Fitting a minibinder to a flavin mononucleotide-binding protein

The site on this flavin mononucleotide-binding protein posed a problem of mixed chemistry. Its helices presented leucine, valine, isoleucine and phenylalanine among lysines, histidines and serines, with loops and strands alongside. A partner had to cover the oily patches while accommodating the charged and hydrogen-bonding groups between them.

Target sequence: MRRNLEEKEGIELLKNNYVGYLAYVLGSTPYIVPITYYYDSDTHTITSYSSIGHKLDAMRKNPSVVLGVNKIDSVSNWQSIQVHGTFEELEGIDAKHMLHEFSEGVKSILSRTKGNDAKFISEFSAKIESEAPPVVFRIKIGDIVGKLREH

Starting binder, 93 residues: QSLEEEDELHFSPKDAKDVKRAIKILKNGEDDDDELRELAESLKKSNNRMARDIGEIVEIFLERKKNNPDEEENRFLALFVARFLTFAYKLMQ

Predicted starting complex, target first:
């Protein structure tokens, strides 16, 4: 059975995942890359970080973004959402405060016992890059839409 | 809460050194769990909140690794932790 996800179900998917695909636009060209994120249910915001580079430059020019989050167990059992939102760059003490909140997400990931989620998350973290300090950013959530299939 | 104190904004030289060493162990796949545990214990006693958070993260990783026979998974989790520590290290400089 396939259906649209209710907002509550989409939020639950956000809360229980830490990797998504961030879509952004530079000029007329769309781009999509995996990111690690943390959803803060108290503020209803998504926090992530980026190295200086193409993605950050693009989002500074056009802050409209989409975060895709999936949980795929099989072809007949999956959930998928798109979070339409707005990029906001955090600076100074606000960025450092959000880093602590993000660390709670990291502790949660490590405390869970699911093997396939660990492989998925660690694949994206293997690409450690930048010489420059990273930038902490927020996605202000505008709309969450999604679909679910279950046997 | 003294969120704007200098201890909250930057790592001390000792904390920075400990975090950097932990990153190296995790990234290189070094089998230095005893040293990593000592670093975690030291960081958990820091006056800096992020240093304490890092110490807790490293401790949680080590406990999970201890109970997990999947060496490939442990390697990927080590790299995941190293990425976060690198991010925090650079931000807290």
């Amino acid at each position: 059975m396939r259906r649209n996800l209710e907002e509550k179900e989409g939020i639950e998917l956000l809360k229980n995942n830490y990797v998504g695909y961030l879509a952004y636009v530079l000029g007329s060209t769309p781009y999509i890359v995996p990111i690690t994120y943390y959803y803060d249910s108290d503020t209803h915001t998504i926090t992530s970080y980026s190295s200086i580079g193409h993605k950050l430059d693009a989002m500074r020019k056009n802050p409209s973004v989409v975060l895709g989050v999936n949980k795929i167990d099989s072809v007949s059992n999956w959930q998928s959402i798109q979070v339409h939102g707005t990029f906001e760059e955090l600076e100074g003490i606000d960025a450092k405060h959000m880093l602590h909140e993000f660390s709670e997400g990291v502790k949660s990931i490590l405390s869970r016992t699911k093997g396939n989620d660990a492989k998925f998350i660690s694949e994206f973290s293997a690409k450690i890059e930048s010489e420059a300090p990273p930038v902490v950013f927020r996605i202000k959530i505008g709309d969450i839409v999604g679909k679910l299939r279950e046997h | 809460q003294s969120l704007e104190e200098e201890d909250e904004l930057h790592f001390s030289p000792k904390d920075a050194k400990d975090v950097k060493r932990a990153i190296k162990i995790l990234k290189n796949g070094e089998d230095d769990d005893d040293e990593l545990r000592e670093l975690a214990e030291s960081l958990k006693k820091s006056n800096n909140r992020m240093a304490r958070d890092i110490g807790e993260i490293v401790e949680i990783f080590l406990e999970r690794k201890k109970n997990n026979p999947d060496e490939e998974e442990n390697r990927f989790l080590a790299l995941f932790v190293a990425r976060f520590l690198t991010f925090a290290y650079k931000l807290m400089q």

All structures, and all gains, losses and ties in binding described here, were computed rather than measured.

The starting binder met the target mainly through helices 4 and 5, with Leu9 contributing from helix 1. Its nonpolar side chains faced the target's Leu99, Phe102, Val106 and Leu110, while its Asp53 and Glu56 formed salt bridges with the target's Lys107.

The first mutant combined M50V in helix 4 with E73F in helix 5, and the pair was predicted to be detrimental to binding. Binder Met50 had lain against the target's Leu99 and His100, whereas the shorter valine reached only Leu99. Binder Glu73 had touched the target's Ala118, but phenylalanine found no steady partner. Either loss could have mattered, and the starting design was kept.

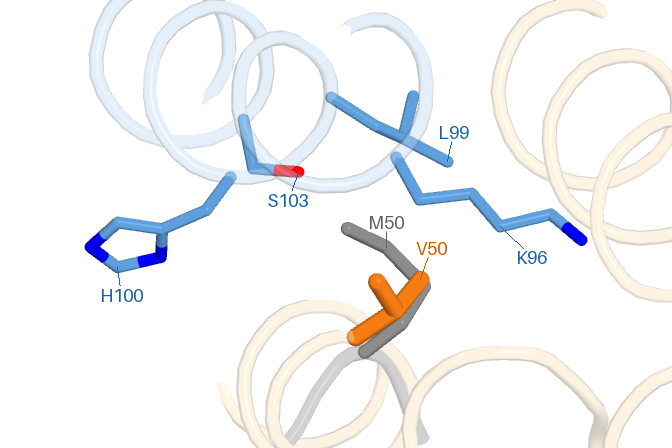
M50V beside target Leu99 and His100, with the old side chain in gray, the new one in orange and target residues in blue. Each close-up shows one of several predicted models, with close polar atoms joined by dashes; the description keeps to bonds found in a majority of the models.

Relative to the starting design, R49L in helix 4 made the modelled interaction neither stronger nor weaker. Leucine still rested on the target's His100 but could not supply arginine's hydrogen bond to it. That bond appeared dispensable, although new hydrogen bonds from binder Arg83 to target Ser122 may have compensated. The change was not kept.

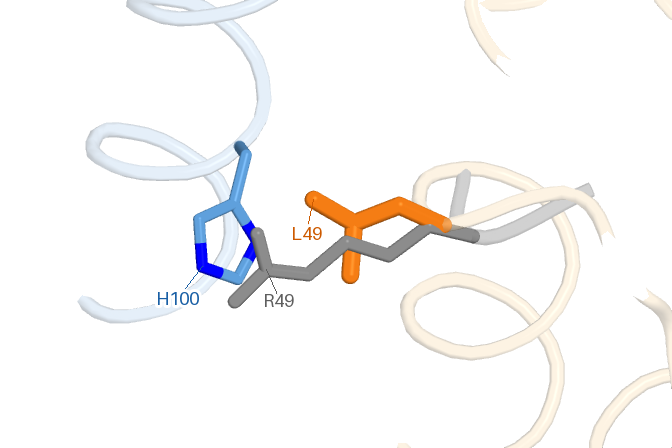
R49L beside target His100.

When R49N and K90W were introduced together, predicted binding was left essentially unchanged. Binder Asn49 had no steady contact with the target. In helix 5, tryptophan gave up the hydrogen bond from Lys90 to the backbone of target Ser130 and spread over the target's Ala132, Pro133 and Pro134. Added nonpolar contact may have balanced the lost polar bonds, and neither change was retained.

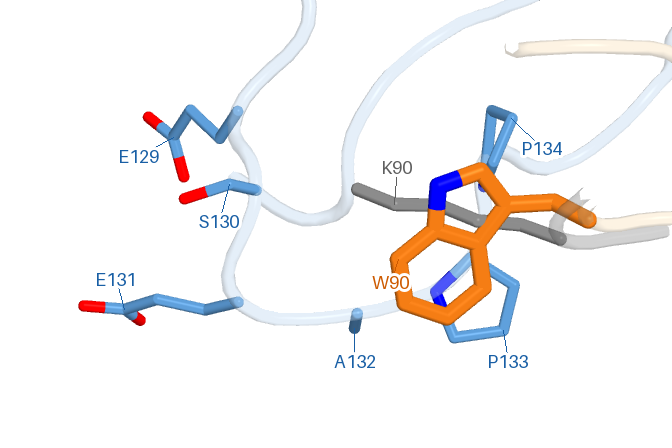
K90W beside the target stretch from Glu129 to Pro134.

According to the prediction, the I57V mutant bound better than the starting design. In helix 4, isoleucine had touched the target's Ser103, Val106 and Lys107, and valine, one carbon smaller, kept the latter two. Elsewhere, binder Phe61 reached target Leu110, and binder Arg83 engaged the target's Ser122 backbone and Lys127. Trimming the side chain may have let the helices settle more comfortably against the target. This became the best design so far.

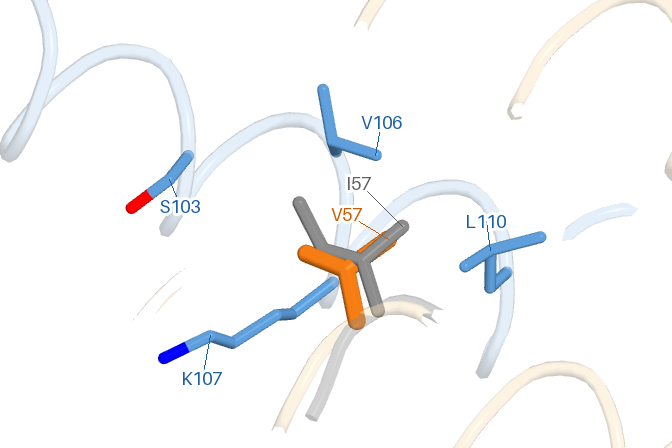
I57V among target Ser103, Val106, Lys107 and Leu110.

For binding to the target, M50L was computed to be detrimental. Like valine before it, leucine kept the target's Leu99 and lost His100, and binder Phe84 also slipped away from Leu99. Both branched replacements seemed to lack the reach that methionine had along this target helix. Met50 stayed.

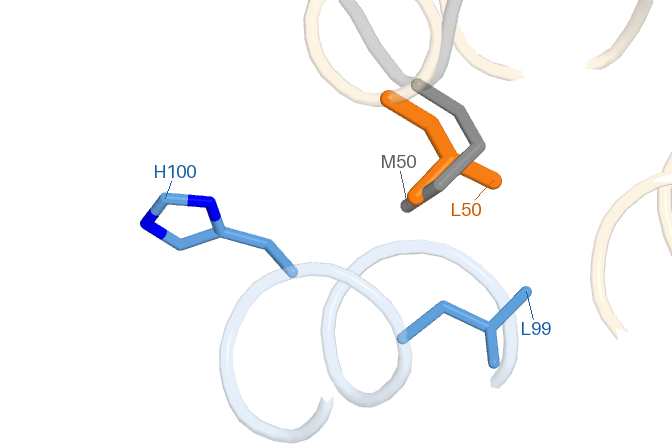
M50L beside target Leu99 and His100.

Applied to the best design so far, L77P in helix 5 was predicted to weaken binding. Leucine had bridged the target's Leu110 and Ala118, but proline touched only Ala118, and binder Phe61 lost Leu110 as well. Proline has less reach and no backbone amide hydrogen, so it may have both uncovered a nonpolar patch and disturbed the helix. The change was dropped.

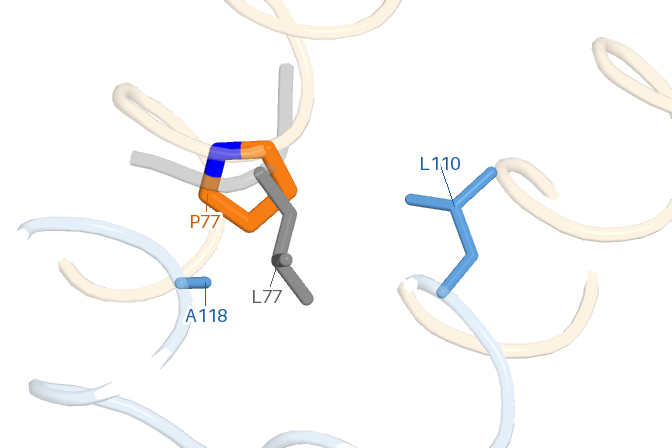
L77P beside target Leu110 and Ala118.

Compared with the best design so far, R49K left the modelled interaction about as strong as before. Lysine preserved the positive charge and the contact with target His100, though not the hydrogen bond. As with leucine, losing that bond seemed to cost little. Arg49 remained.

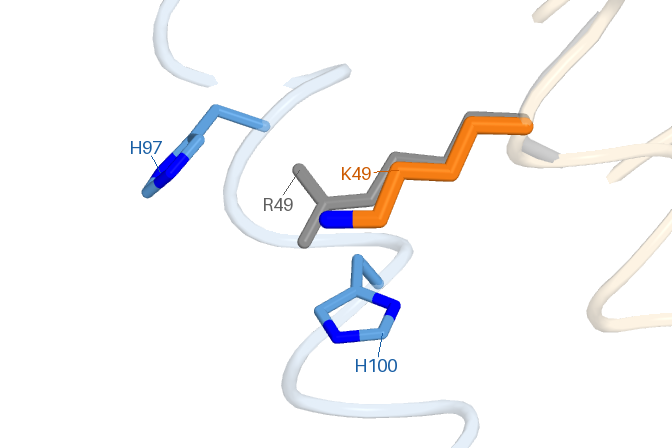
R49K near target His97 and His100.

With F80L and K90Y introduced into helix 5, predicted binding was greatly weakened. The ring of binder Phe80 had spanned the target's Val106, Ile109, Ile121, Ser122 and Ser125, while leucine reached only the isoleucines. Tyrosine at binder position 90 traded the target's Ile128 and Pro134 for Pro133. The shrunken coverage at position 80 was a plausible cause, especially as an aromatic residue had been tolerated at 90 earlier, but neither change was tested alone. Both were discarded.

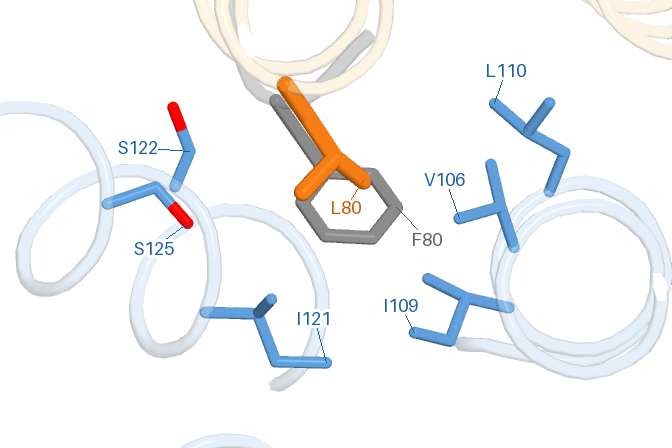
F80L among target Val106, Ile109, Leu110, Ile121, Ser122 and Ser125.

The prediction had the I60V mutant binding far better than the best design so far. In helix 4, valine touched the same target residues as isoleucine, Lys107 and Leu110, so the local contacts did not explain the gain. Farther away, binder Val57 reached target Ser103, binder Phe87 reached target Phe102, and binder Met50 shifted from the target's His100 to His97. Binder Asp53 moved away from the like charge of target Glu104, and binder Arg49 lost its hydrogen bond to His100. Less bulk may have allowed the whole interface to reseat. I60V was carried forward with I57V.

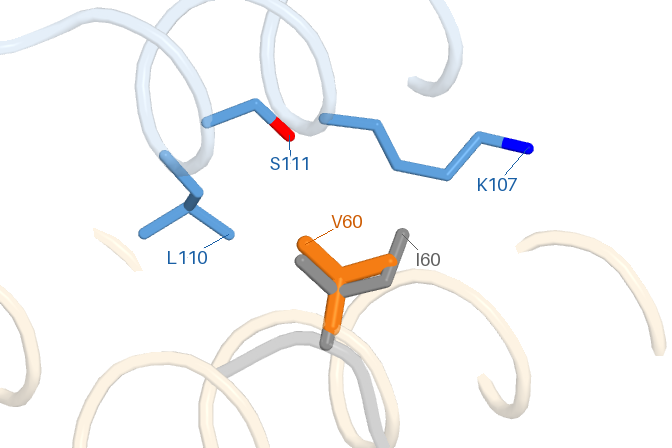
I60V beside target Lys107, Leu110 and Ser111.

For predicted binding, F87M in helix 5 was detrimental. Phenylalanine had sat among the target's Tyr49, Leu99, Phe102, Pro134 and Val136. Methionine kept most of these but exchanged Val136 for Ile128, and neighbouring binder Ala88 lost target Leu99. A flat, rigid ring probably filled this partly aromatic pocket better than a flexible chain. Phe87 stayed.

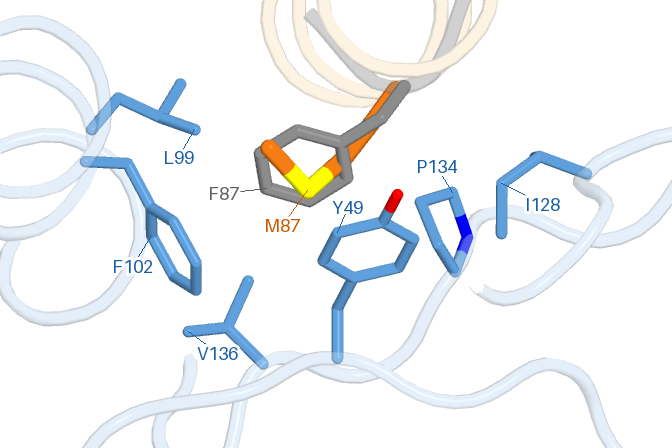
F87M among target Tyr49, Leu99, Phe102, Ile128, Pro134 and Val136.

Applied to this binder, R83G in helix 5 was predicted to be highly detrimental. Arginine had hydrogen-bonded to the backbone of the target's Ser122 and Ser125 and lain against its Lys127, despite their shared positive charge. Glycine only grazed target Glu129, and binder Phe76 and Phe80 both lost their hold on Ser122. The change probably removed an anchor on the target's backbone and may also have loosened the helix. It was not kept.

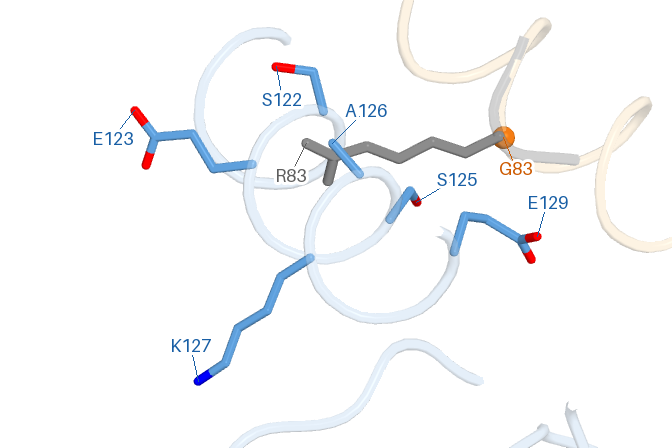
R83G near target Ser122, Ser125, Lys127 and Glu129.

L77P, now tried in the design carrying both Val57 and Val60, made the modelled interaction far weaker. Proline again kept the target's Ala118 and lost Leu110, and this time binder Phe80 also parted from the target's Ser122 and Ser125. Losses in both backgrounds suggested that this position needed leucine's reach, its helix-friendly backbone, or both. Leu77 was retained.

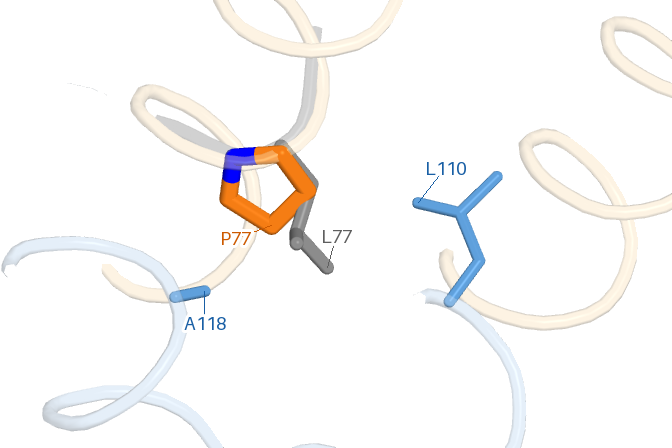
L77P beside target Leu110 and Ala118.

When L9F and M50F were introduced into the best design so far, predicted binding improved. In helix 1, Phe9 kept leucine's contact with target Ile93 and its backbone hydrogen bond to target Lys96, while gaining contact with the target's Lys96 and His97. Phe50 touched the target's His97 and Leu99, as methionine had. Farther off, binder Glu72 formed a salt bridge with target Lys119. Broad rings may have suited this histidine-bearing surface, though the credit could not be divided between them. Both changes were carried forward.

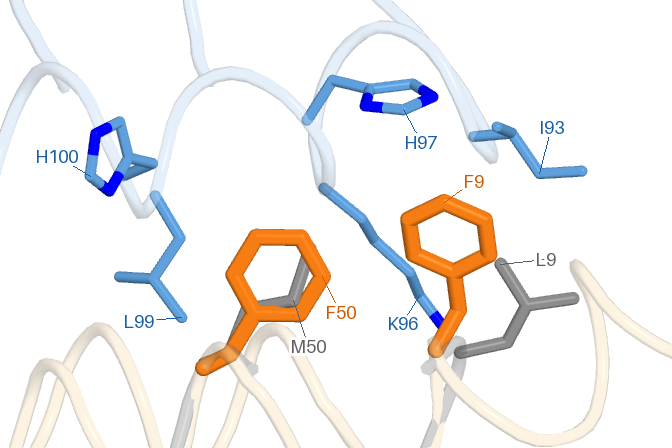
L9F and M50F beside target Ile93, Lys96, His97, Leu99 and His100.

According to the prediction, the mutant with E56Q and L91M bound much like the best design so far. In helix 4, glutamine replaced a salt bridge to target Lys107 with a hydrogen bond and removed a like-charge pairing with target Glu104, effects that may have cancelled. In helix 5, methionine kept leucine's contacts with the target's Ala95 and Lys96 and extended to its Pro134 and Val136, while binder Met92 lost Lys96. Neither change was adopted.

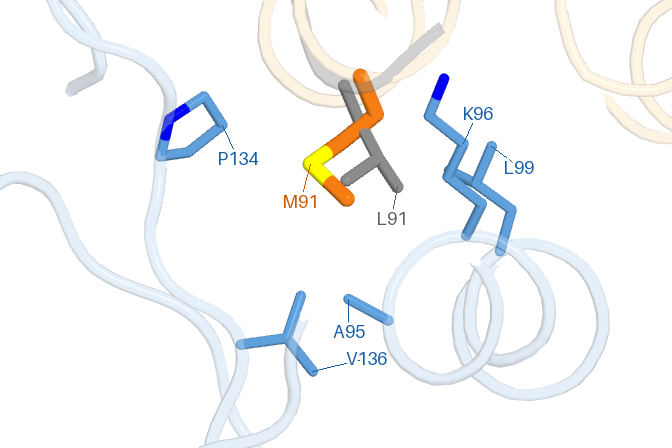
L91M among target Ala95, Lys96, Leu99, Pro134 and Val136.

For binding to the target, F76P was computed to be neutral. Proline preserved phenylalanine's contact with target Lys119 and the backbone hydrogen bond to target Ser122, although binder Arg83 lost some of its backbone bonds. The ring thus seemed to add little, and this spot early in helix 5 tolerated proline better than its neighbour had. Phe76 remained.

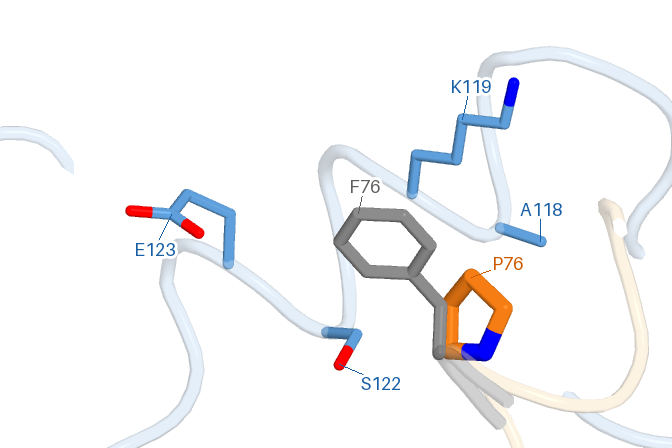
F76P near target Ala118, Lys119, Ser122 and Glu123.

Applied to the best design so far, A88G in helix 5 was predicted to be very harmful to binding. Alanine's methyl group had rested on target Leu99, which glycine scarcely reached. The salt bridge from binder Glu72 to target Lys119 also disappeared, as did the contact of binder Phe80 with target Ser122. Such distant losses suggested that a more flexible helix, as well as a small gap, was responsible. Ala88 stayed.

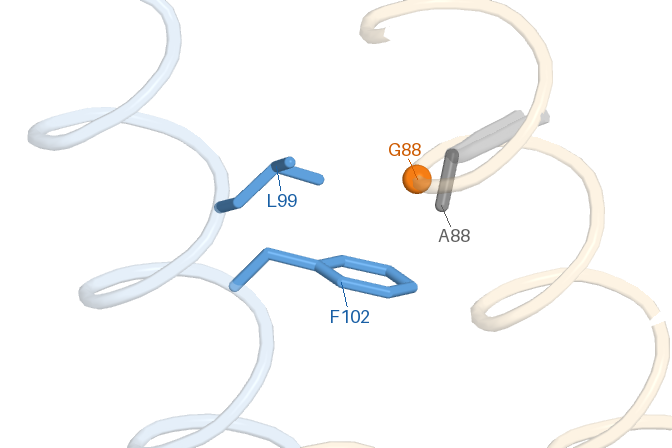
A88G beside target Leu99 and Phe102.

Relative to the best design so far, R49Y made the modelled interaction weaker. Binder Arg49 by now had no steady target contact, whereas tyrosine lay against target His100 and hydrogen-bonded to it. However, binder Glu72 lost its salt bridge to target Lys119, and binder Arg83 lost its bond to the backbone of target Glu123. Accommodating the ring may have shifted the binder at the expense of helix 5. The change was dropped.

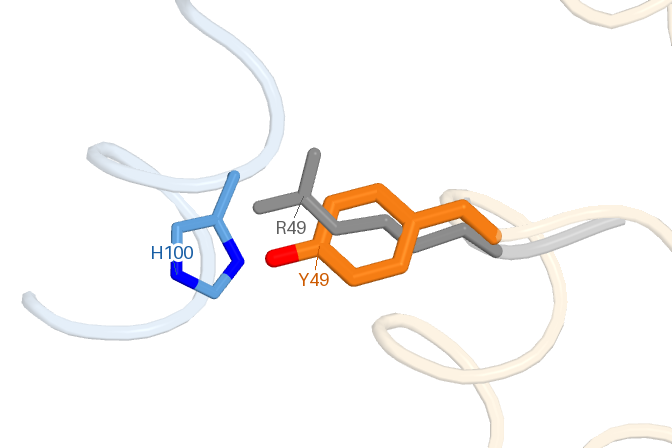
R49Y beside target His100.

The best design overall carried L9F, M50F, I57V and I60V. It was predicted to bind far better than the starting design, with a confidently modelled interface.

Final binder: QSLEEEDEFHFSPKDAKDVKRAIKILKNGEDDDDELRELAESLKKSNNRFARDIGEVVEVFLERKKNNPDEEENRFLALFVARFLTFAYKLMQ

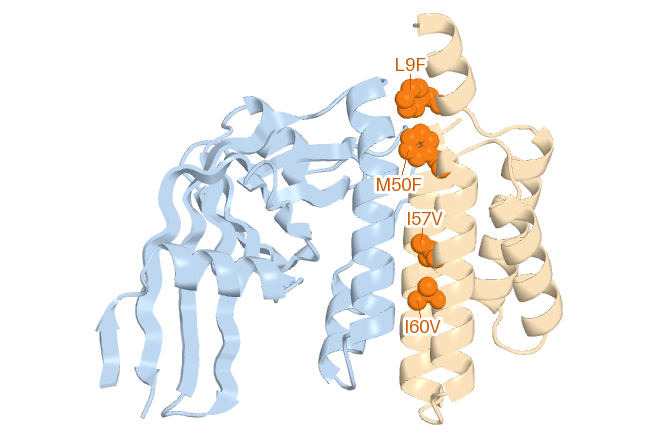
The final complex, with the target in pale blue, the binder in pale orange and the side chains that differ from the start as orange spheres.

For this target, the predictions favored nonpolar side chains sized to each patch. On binder helix 4, valine was preferred to isoleucine at 57 and 60, facing the target's Val106, Lys107 and Leu110. Phenylalanines at binder positions 9 and 50 were favored as a pair around the target's His97. On helix 5, the predictions supported Leu77 against target Leu110, Phe87 in the pocket by target Tyr49 and Phe102, Ala88 against target Leu99, and probably Phe80 across target Val106, Ile109 and Ile121. Binder Phe84 also lay in this nonpolar core but was never varied. The polar side chain with the clearest support was binder Arg83, bonded to the target's backbone around Ser122 to Ser125.

Binder positions 49 and 76 were more forgiving, and a hydrogen bond from 49 to target His100 brought no evident benefit. The predictions argued against glycine at 83 or 88, proline at 77, methionine at 87, leucine and possibly valine at 50, and tyrosine at 49. They favored a close fit along both helices over any gain in local contact that came at its expense.